Target, the RNA polymerase sigma factor 70 region 4 type 2 domain-containing protein from a Candidatus Woesearchaeota archaeon: MKKQEEQDTAKHFNKARLQDDEDFQLFRILLNKLKERYHLPAADLINKLKQDISIPCSIFNKKLSPLETEVKYMKENLDYSYKKIAALLGRSDKTVWQAYKNAVKKLPEKLKAEETRYNIPVSALNTNLSILESTVTYLKDNYDLSYHDIGDIIQRDEKTIWTVHNRAKNKLKTAG

Starting design, a 63-residue minibinder: SIAAEIREVRRRIRQVAADFLADLDRADRETGGDPEVVLAIFQFRGQQFMRLMAEKFRLRAQQ

Folding the sequences together gives this model.
């Protein structure tokens, strides 16, 4: 048996191997359908893949729910339309509008998005999970944080974090 | 096992592809295919897809 010589990802992730990969072929088929269906330039599509849309965890607070916080951030700090926010979060326009309306009532001032090492890509939030569930799961999986640490980062108590993470794990098992 | 993890990642890749098509169908019905909405869907689902692809290749390198 080979000693823990980890295979170099660069040796296995080259252009020729990627182009032959069956899952990548699925992506290429989807890209072609998108370009044909909507007549979108390839440059626009590639630019969208390169954009870094992340939620700094510094915006979470006890006054707003995680959904309210993220919608307010996208609306006010990123200047996104309701339709774009709804698409990015996998929610209806009505849900996004209501979350924003409630957020402004509770906290009229623009969120302060201070620099932090803890950032959640928006793509991690569009799942069958609630926003809080997705946030806790991402932080647990990607930063090797304790439930106590996650609670401090997103301003929720440790018991809530534990409960939410277990709910998320159960939902992920049944969604398969 | 690493093999089981790869199977789960590939399952998630197929789910992202299905969700992407469903999102586009909904955008057509609800917005008439508004380019801003379609590009947001592509950005979100495309980035999910590329993350899962990278994870699949990382796991395969460990086999």
């Amino acid at each position: 048996m080979k000693k823990q010589e980890e295979q170099d990802t660069a040796k296995h992730f080259n252009k020729a191997r990627l182009q032959d990969d069956e899952d990548f072929q699925l992506f290429r088929i989807l890209l072609n359908k998108l370009k044909e269906r909507y007549h979108l330039p390839a440059a626009d599509l590639i630019n969208k893949l390169k954009q870094d849309i992340s939620i700094p965890c510094s915006i979470f607070n006890k006054k707003l729910s995680p959904l309210e916080t993220e919608v307010k951030y996208m609306k006010e700090n990123l200047d996104y339309s309701y339709k774009k926010i709804a698409a990015l979060l996998g929610r209806s326009d009505k849900t996004v509008w209501q979350a924003y309306k409630n957020a402004v009532k509770k906290l009229p001032e623009k969120l302060k998005a201070e620099e932090t090492r803890y950032n959640i890509p928006v793509s991690a939030l569009n799942t069958n999970l609630s926003i809080l569930e997705s946030t806790v799961t991402y932080l647990k999986d990607n930063y090797d944080l304790s439930y106590h640490d996650i609670g401090d980062i997103i301003q929720r108590d440790e018991k809530t974090i534990w409960t939410v993470h277990n709910r998320a794990k159960n939902k992920l098992k049944t969604a398969g | 096992s690493i093999a089981a993890e790869i199977r789960e990642v590939r399952r998630r890749i197929r789910q992202v592809a299905a969700d992407f098509l469903a999102d586009l169908d909904r955008a057509d019905r609800e917005t008439g295919g508004d380019p801003e909405v379609v590009l947001a869907i592509f950005q979100f689902r495309g980035q999910q897809f590329m993350r899962l692809m990278a994870e699949k290749f990382r796991l395969r390198a460990q086999q």

The site was largely helical. Target F27, L30, L31, L34, L45 and L49 formed a hydrophobic core, flanked by acidic D21, E22 and D23 at one end and by R37 and Y38 at the other. A further patch included target L88 and S123. The binder laid two helices across this surface, with F42 in the core, F49 beside target D23 and F27, and F44 against target L88. Nothing here was made or assayed; all structures and effects on binding are computed predictions.

The first variant combined E36A and Q48I and was predicted to be neutral. Binder E36 had only grazed target K84, while Q48 had rested against target S123. Neither new side chain kept a lasting contact, and the binder settled into a different position. Those contacts seemed dispensable, or were offset by the rearrangement. The starting design remained the incumbent, the best design so far.

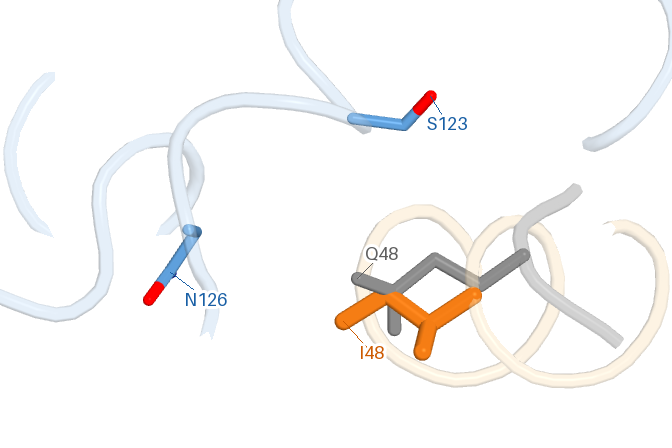
Q48I near target S123 and N126, with the old side chain in gray, the new one in orange and target residues in blue. Dashes in these pictures mark polar contacts in a single prediction; the text follows the consensus of the predictions, so the two can differ.

With L24Y, L39D and R51Y, predicted affinity was far lower. Binder Y24 still lay against target L34 and Y38, but lost the backbone hydrogen bond to Y38. D39 traded nonpolar contact with target L40 and K48 for a salt bridge to K48, and Y51 gave up target P121 and S123. A larger ring or a new charge beside the core may have fitted poorly, though neither was tested alone.

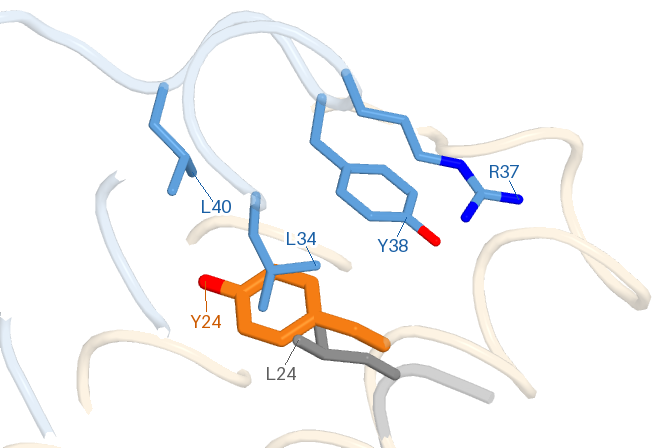
L24Y beside target L34, R37, Y38 and L40.

F42I, R45F and R51I together left predicted affinity about the same. The smaller binder I42 kept target L34, L45 and L49 but no longer reached F27, L31 or K48. Meanwhile F45 met target F27 and L30, where arginine had made no stable contact, and I51 leaned on target S123 without a hydrogen bond. The binder moved, and the new ring may have compensated for the one removed.

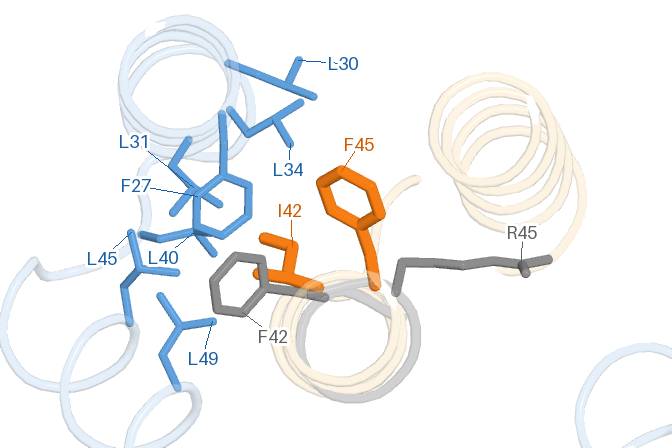
F42I and R45F among target F27, L30, L31, L34, L45 and L49, with the old binder overlaid on the new pose.

The pair D28K and F44K was also predicted to be neutral. Binder D28 had formed a salt bridge with target R37 and a hydrogen bond with Y38; lysine lost both and put like charges close together. K44 stayed against target L88 and bonded to its backbone, but left V122 and S123. The contacts do not explain why the charge reversal was tolerated.

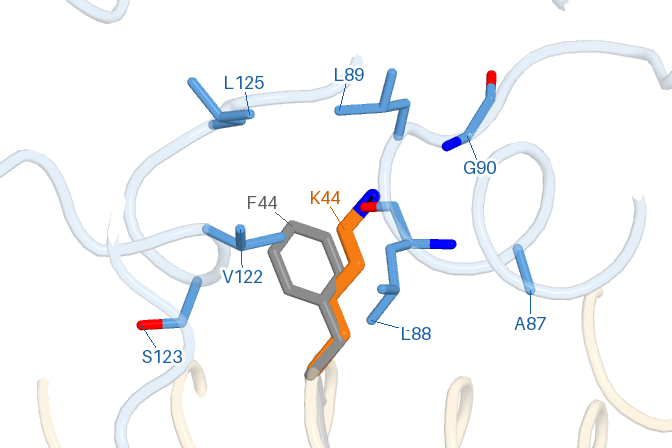
F44K near target A87, L88, V122 and S123.

R10N with R45I was expected to reduce affinity. Binder R10 had made salt bridges to target E22 and D23, whereas the short, uncharged asparagine only brushed D23. Position 45 had no persistent partner before or after, so the lost charge pairing at the acidic end was the likelier cause.

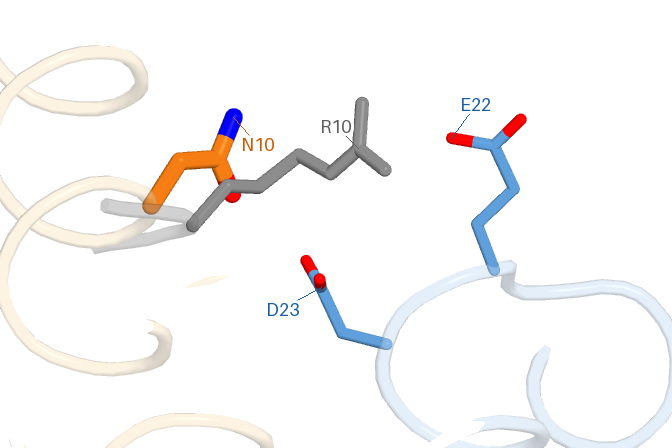
R10N facing target E22 and D23.

T31H with F49Y was predicted to be beneficial, and this variant became the incumbent. Binder Y49 preserved the ring's contact with target D23 and F27 and added a hydrogen bond to the D23 backbone. Tyrosine plausibly suited this boundary between hydrophobic and polar surface. H31, replacing a threonine with no regular partner, met target K83 and hydrogen-bonded to D93, while binder D34 gained a salt bridge to target K83. Either replacement could have contributed.

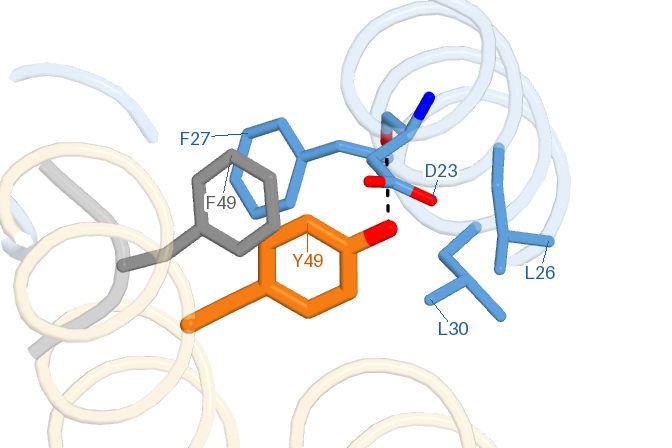
F49Y alongside target D23, L26, F27 and L30.

Predicted affinity was lower for Y49N with M50S. Binder N49 still touched target F27 but lost both the contact and the backbone hydrogen bond with D23. S50 no longer reached target F27 as methionine had. Two small polar side chains probably left that aromatic surface poorly covered.

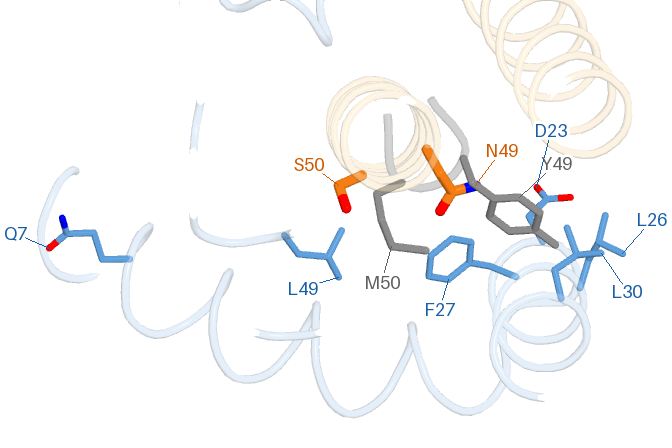
Y49N and M50S near target D23, F27, L30 and L49.

D25N and F44L together were expected to enhance affinity, and both were carried forward. Binder N25 held target R37 by a hydrogen bond in place of a salt bridge. L44 kept target L88 but dropped the contact that phenylalanine had made with N126 in the incumbent, and binder Q47 gained a hydrogen bond to target S123. A smaller side chain at 44 may have let the second helix seat better, although the direct contacts showed no obvious gain.

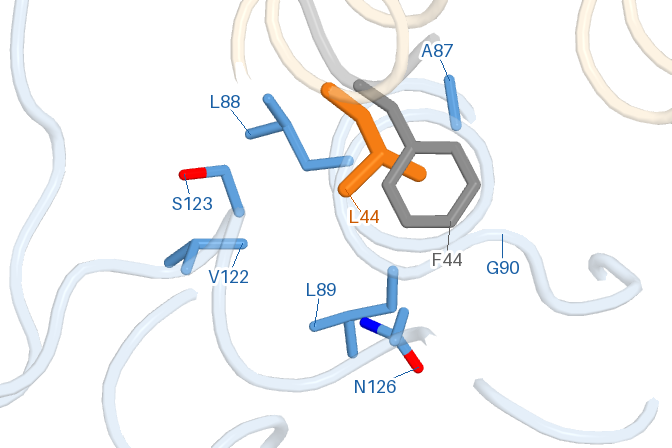
F44L near target A87, L88, V122, S123 and N126.

The variant carrying D28N and F42Y was predicted to be strongly deleterious. Binder N28 retained its hydrogen bond to target Y38 but lost the salt bridge to R37. Y42 bonded to the backbone of target L45 and lost contact with F27. Since D28K had been tolerated in an earlier pair, suspicion fell on position 42, where a hydroxyl among leucines could cost more in lost hydration than its bond repaid.

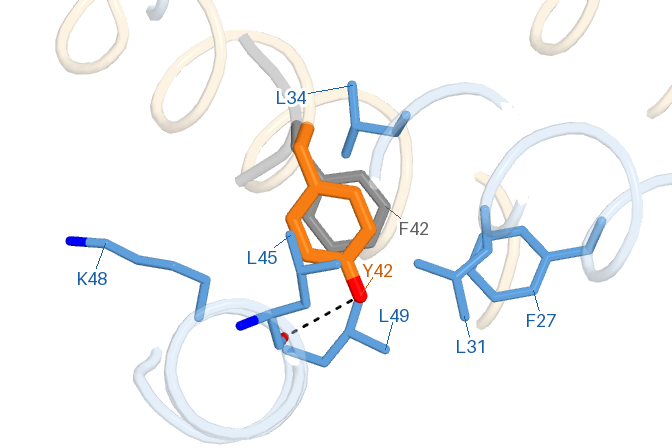
F42Y surrounded by target F27, L31, L34, L45, K48 and L49.

L44Q with Y49I was expected to reduce affinity sharply. Binder Q44 made hydrogen bonds to the backbone of target L88, V122 and S123. I49, however, touched only target F27, losing the bond to D23, and neighboring binder M50 lost F27. The new polar contacts were evidently not enough, and the missing tyrosine was a plausible cause, though glutamine may have carried its own cost.

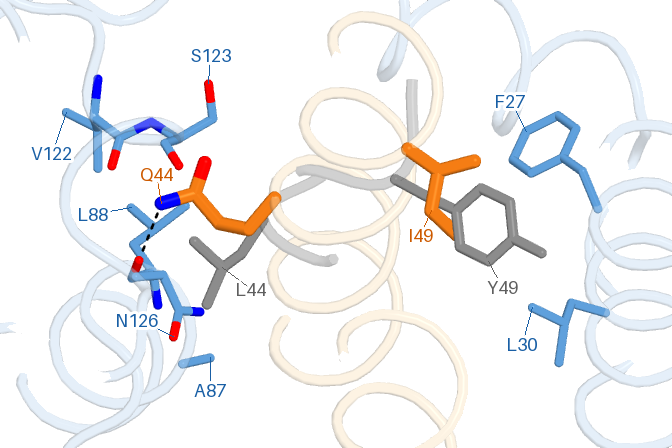
L44Q and Y49I with target D23's neighbors F27 and L30, and with target L88, V122, S123 and N126.

For F20L, P35K and L44V, predicted affinity was higher, and all three entered the incumbent. Binder L20 kept target L30 but released L34, and K35 lay against target L40, which proline had scarcely reached. V44, though smaller than leucine, contacted target S123 and N126 as well as L88. Binder R45 gained hydrogen bonds to target N126, and Q48 to the S123 backbone. Valine may have allowed a closer approach to this loop and the helix before it, but its effect was not isolated.

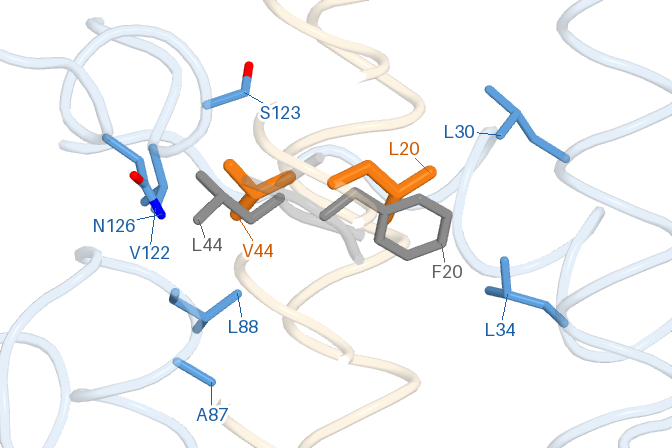
L44V and F20L with target L30, L34, L88, S123 and N126.

D28N, R51E and M53I made little difference to predicted affinity, so the incumbent stood. Binder N28 again kept target Y38 and lost R37, E51 lost the hydrogen bond to target S123, and I53 covered target D23 and F24 as methionine had. These positions appeared tolerant. The recurrence of D28N in a neutral variant also strengthened the case against F42Y.

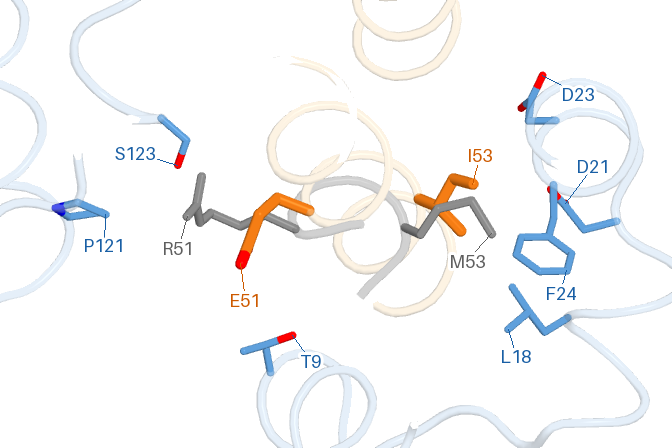
M53I and R51E near target D21, D23, F24, P121 and S123.

Restoring two original residues, with V44F and Y49F, was predicted to be highly deleterious. Binder F44 spread across target L88, L89, G90, V122 and S123 but left N126, and binder R45 lost its hydrogen bonds to that residue. F49 kept target D23 and F27 and added L26, yet had no hydroxyl for the D23 backbone. The broader contact apparently could not make up for the lost hydrogen bonds.

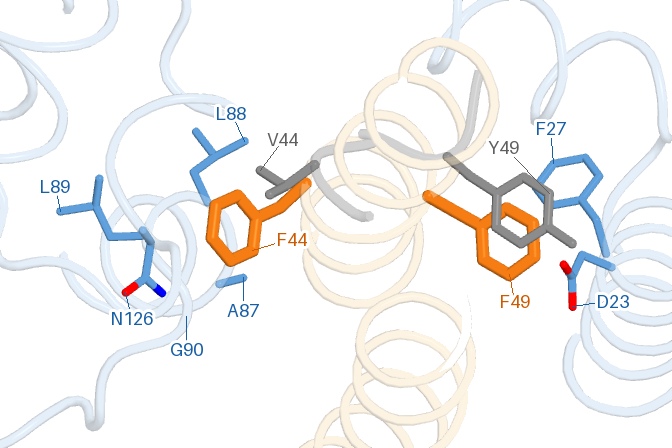
V44F and Y49F with target D23, F27, L88, L89, G90 and N126.

Combining L20G, F42M and Y49E lowered predicted affinity. Binder G20 lost target L30, and glycine also tends to destabilize helices. M42 reached target L34, L40 and L45 but missed F27, L31 and L49. E49 kept only target F27 and brought a negative charge toward the acidic end of the site. Any of these could account for the decline.

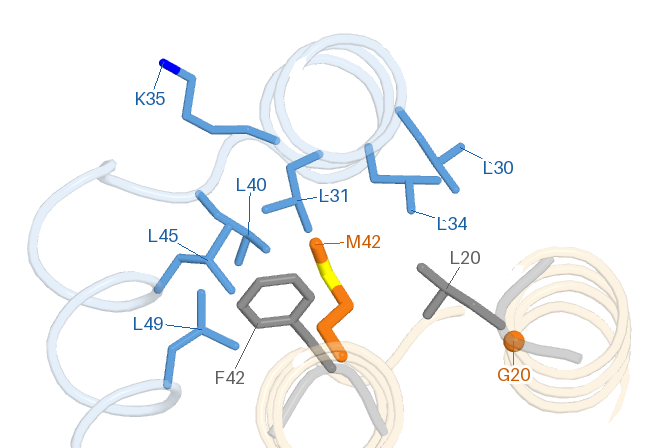
F42M and L20G near target L30, L31, L34, L40, L45 and L49.

With D28L, F42Q and R51I, a large loss of affinity was predicted. Binder Q42 left the core altogether, touching target A43 and bonding to the backbone of P41. L28 kept only nonpolar contact with target Y38, and I51 made glancing contact with target S123. The whole binder was displaced, its first helix losing contacts with target L30 and L34. As positions 28 and 51 had tolerated change before, the loss of the hydrophobic anchor at 42 was the likeliest explanation.

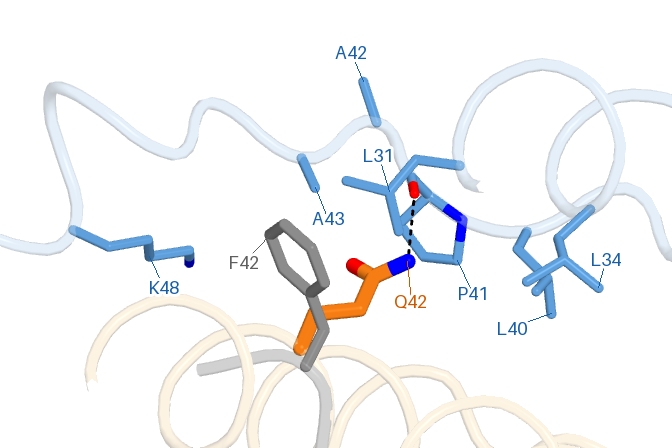
F42Q with target L31, L34, P41, A42 and A43.

L24A, V44L and R51L were expected to reduce affinity. Binder A24 preserved the backbone hydrogen bond to target Y38 but was too short to reach L34. L44 touched only target L88, and binder R45 again lost its bonds to target N126, consistent with valine fitting that spot better. L51 rested against target S123 without bonding to it.

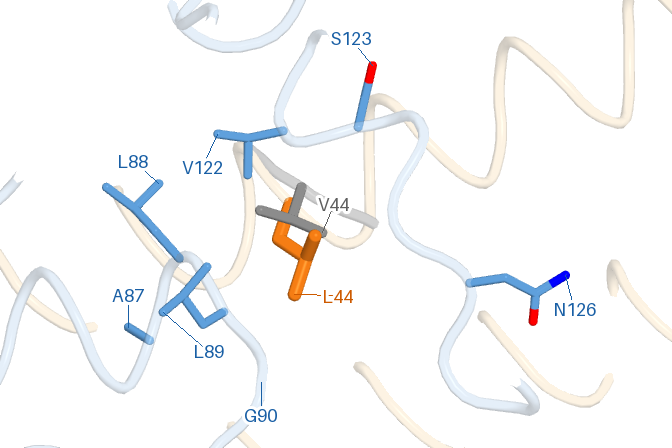
V44L near target A87, L88, V122, S123 and N126.

F42Q with Q43Y was predicted to be deleterious. This time binder Q42 stayed against target L34 and L45, but lost F27, L31 and L49. Y43 lay along target L49, Q51 and I53 and bonded to the backbone of Q51 and I53, while binder Q47 lost its bond to the target K48 backbone. The added contact at the rim seemingly did not offset a polar residue in the core.

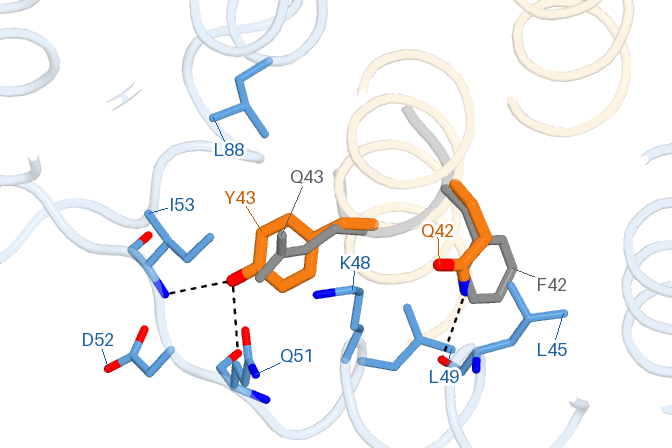
F42Q and Q43Y near target L45, K48, L49, Q51 and I53.

The best design overall was the incumbent established by F20L, P35K and L44V. It differed from the start by F20L, D25N, T31H, P35K, F44V and F49Y, had a confidently modelled interface, and was predicted to have much higher affinity.

Final design: SIAAEIREVRRRIRQVAADLLADLNRADREHGGDKEVVLAIFQVRGQQYMRLMAEKFRLRAQQ

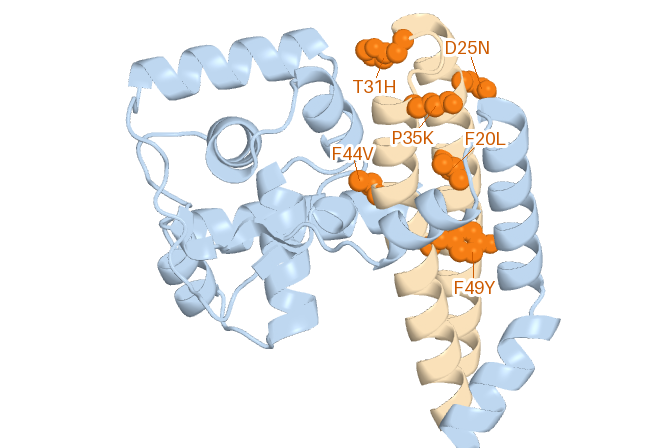
The final complex, with the target in pale blue, the binder in pale orange and side chains that differ from the start as orange spheres.

The predictions favored an interface built around binder positions 42, 49 and 44, although every replacement was judged in combination with others. Position 42 did best as phenylalanine, filling the core formed by target F27, L31, L34, L45 and L49. Variants with tyrosine, glutamine or methionine there all fell back, and isoleucine was tolerated in a variant that also put a ring at 45. Position 49 favored tyrosine, with its ring on target F27 and a hydrogen bond to the D23 backbone; every variant that removed it had lower predicted affinity. Position 44 favored the compact valine against target L88, which coincided with binder R45 and Q48 bonding to target N126 and S123.

Around these, the models supported keeping leucine at binder 24 against target L34 and Y38, a hydrophobic residue at 20 against target L30, M50 against target F27, and R10 opposite target E22 and D23. Binder positions 28, 51 and 53 looked more permissive. The changes to avoid, by these predictions, were polar groups in the core, shortened side chains over target F27, and a return to bulk at 44, even where they brought new hydrogen bonds or wider contact.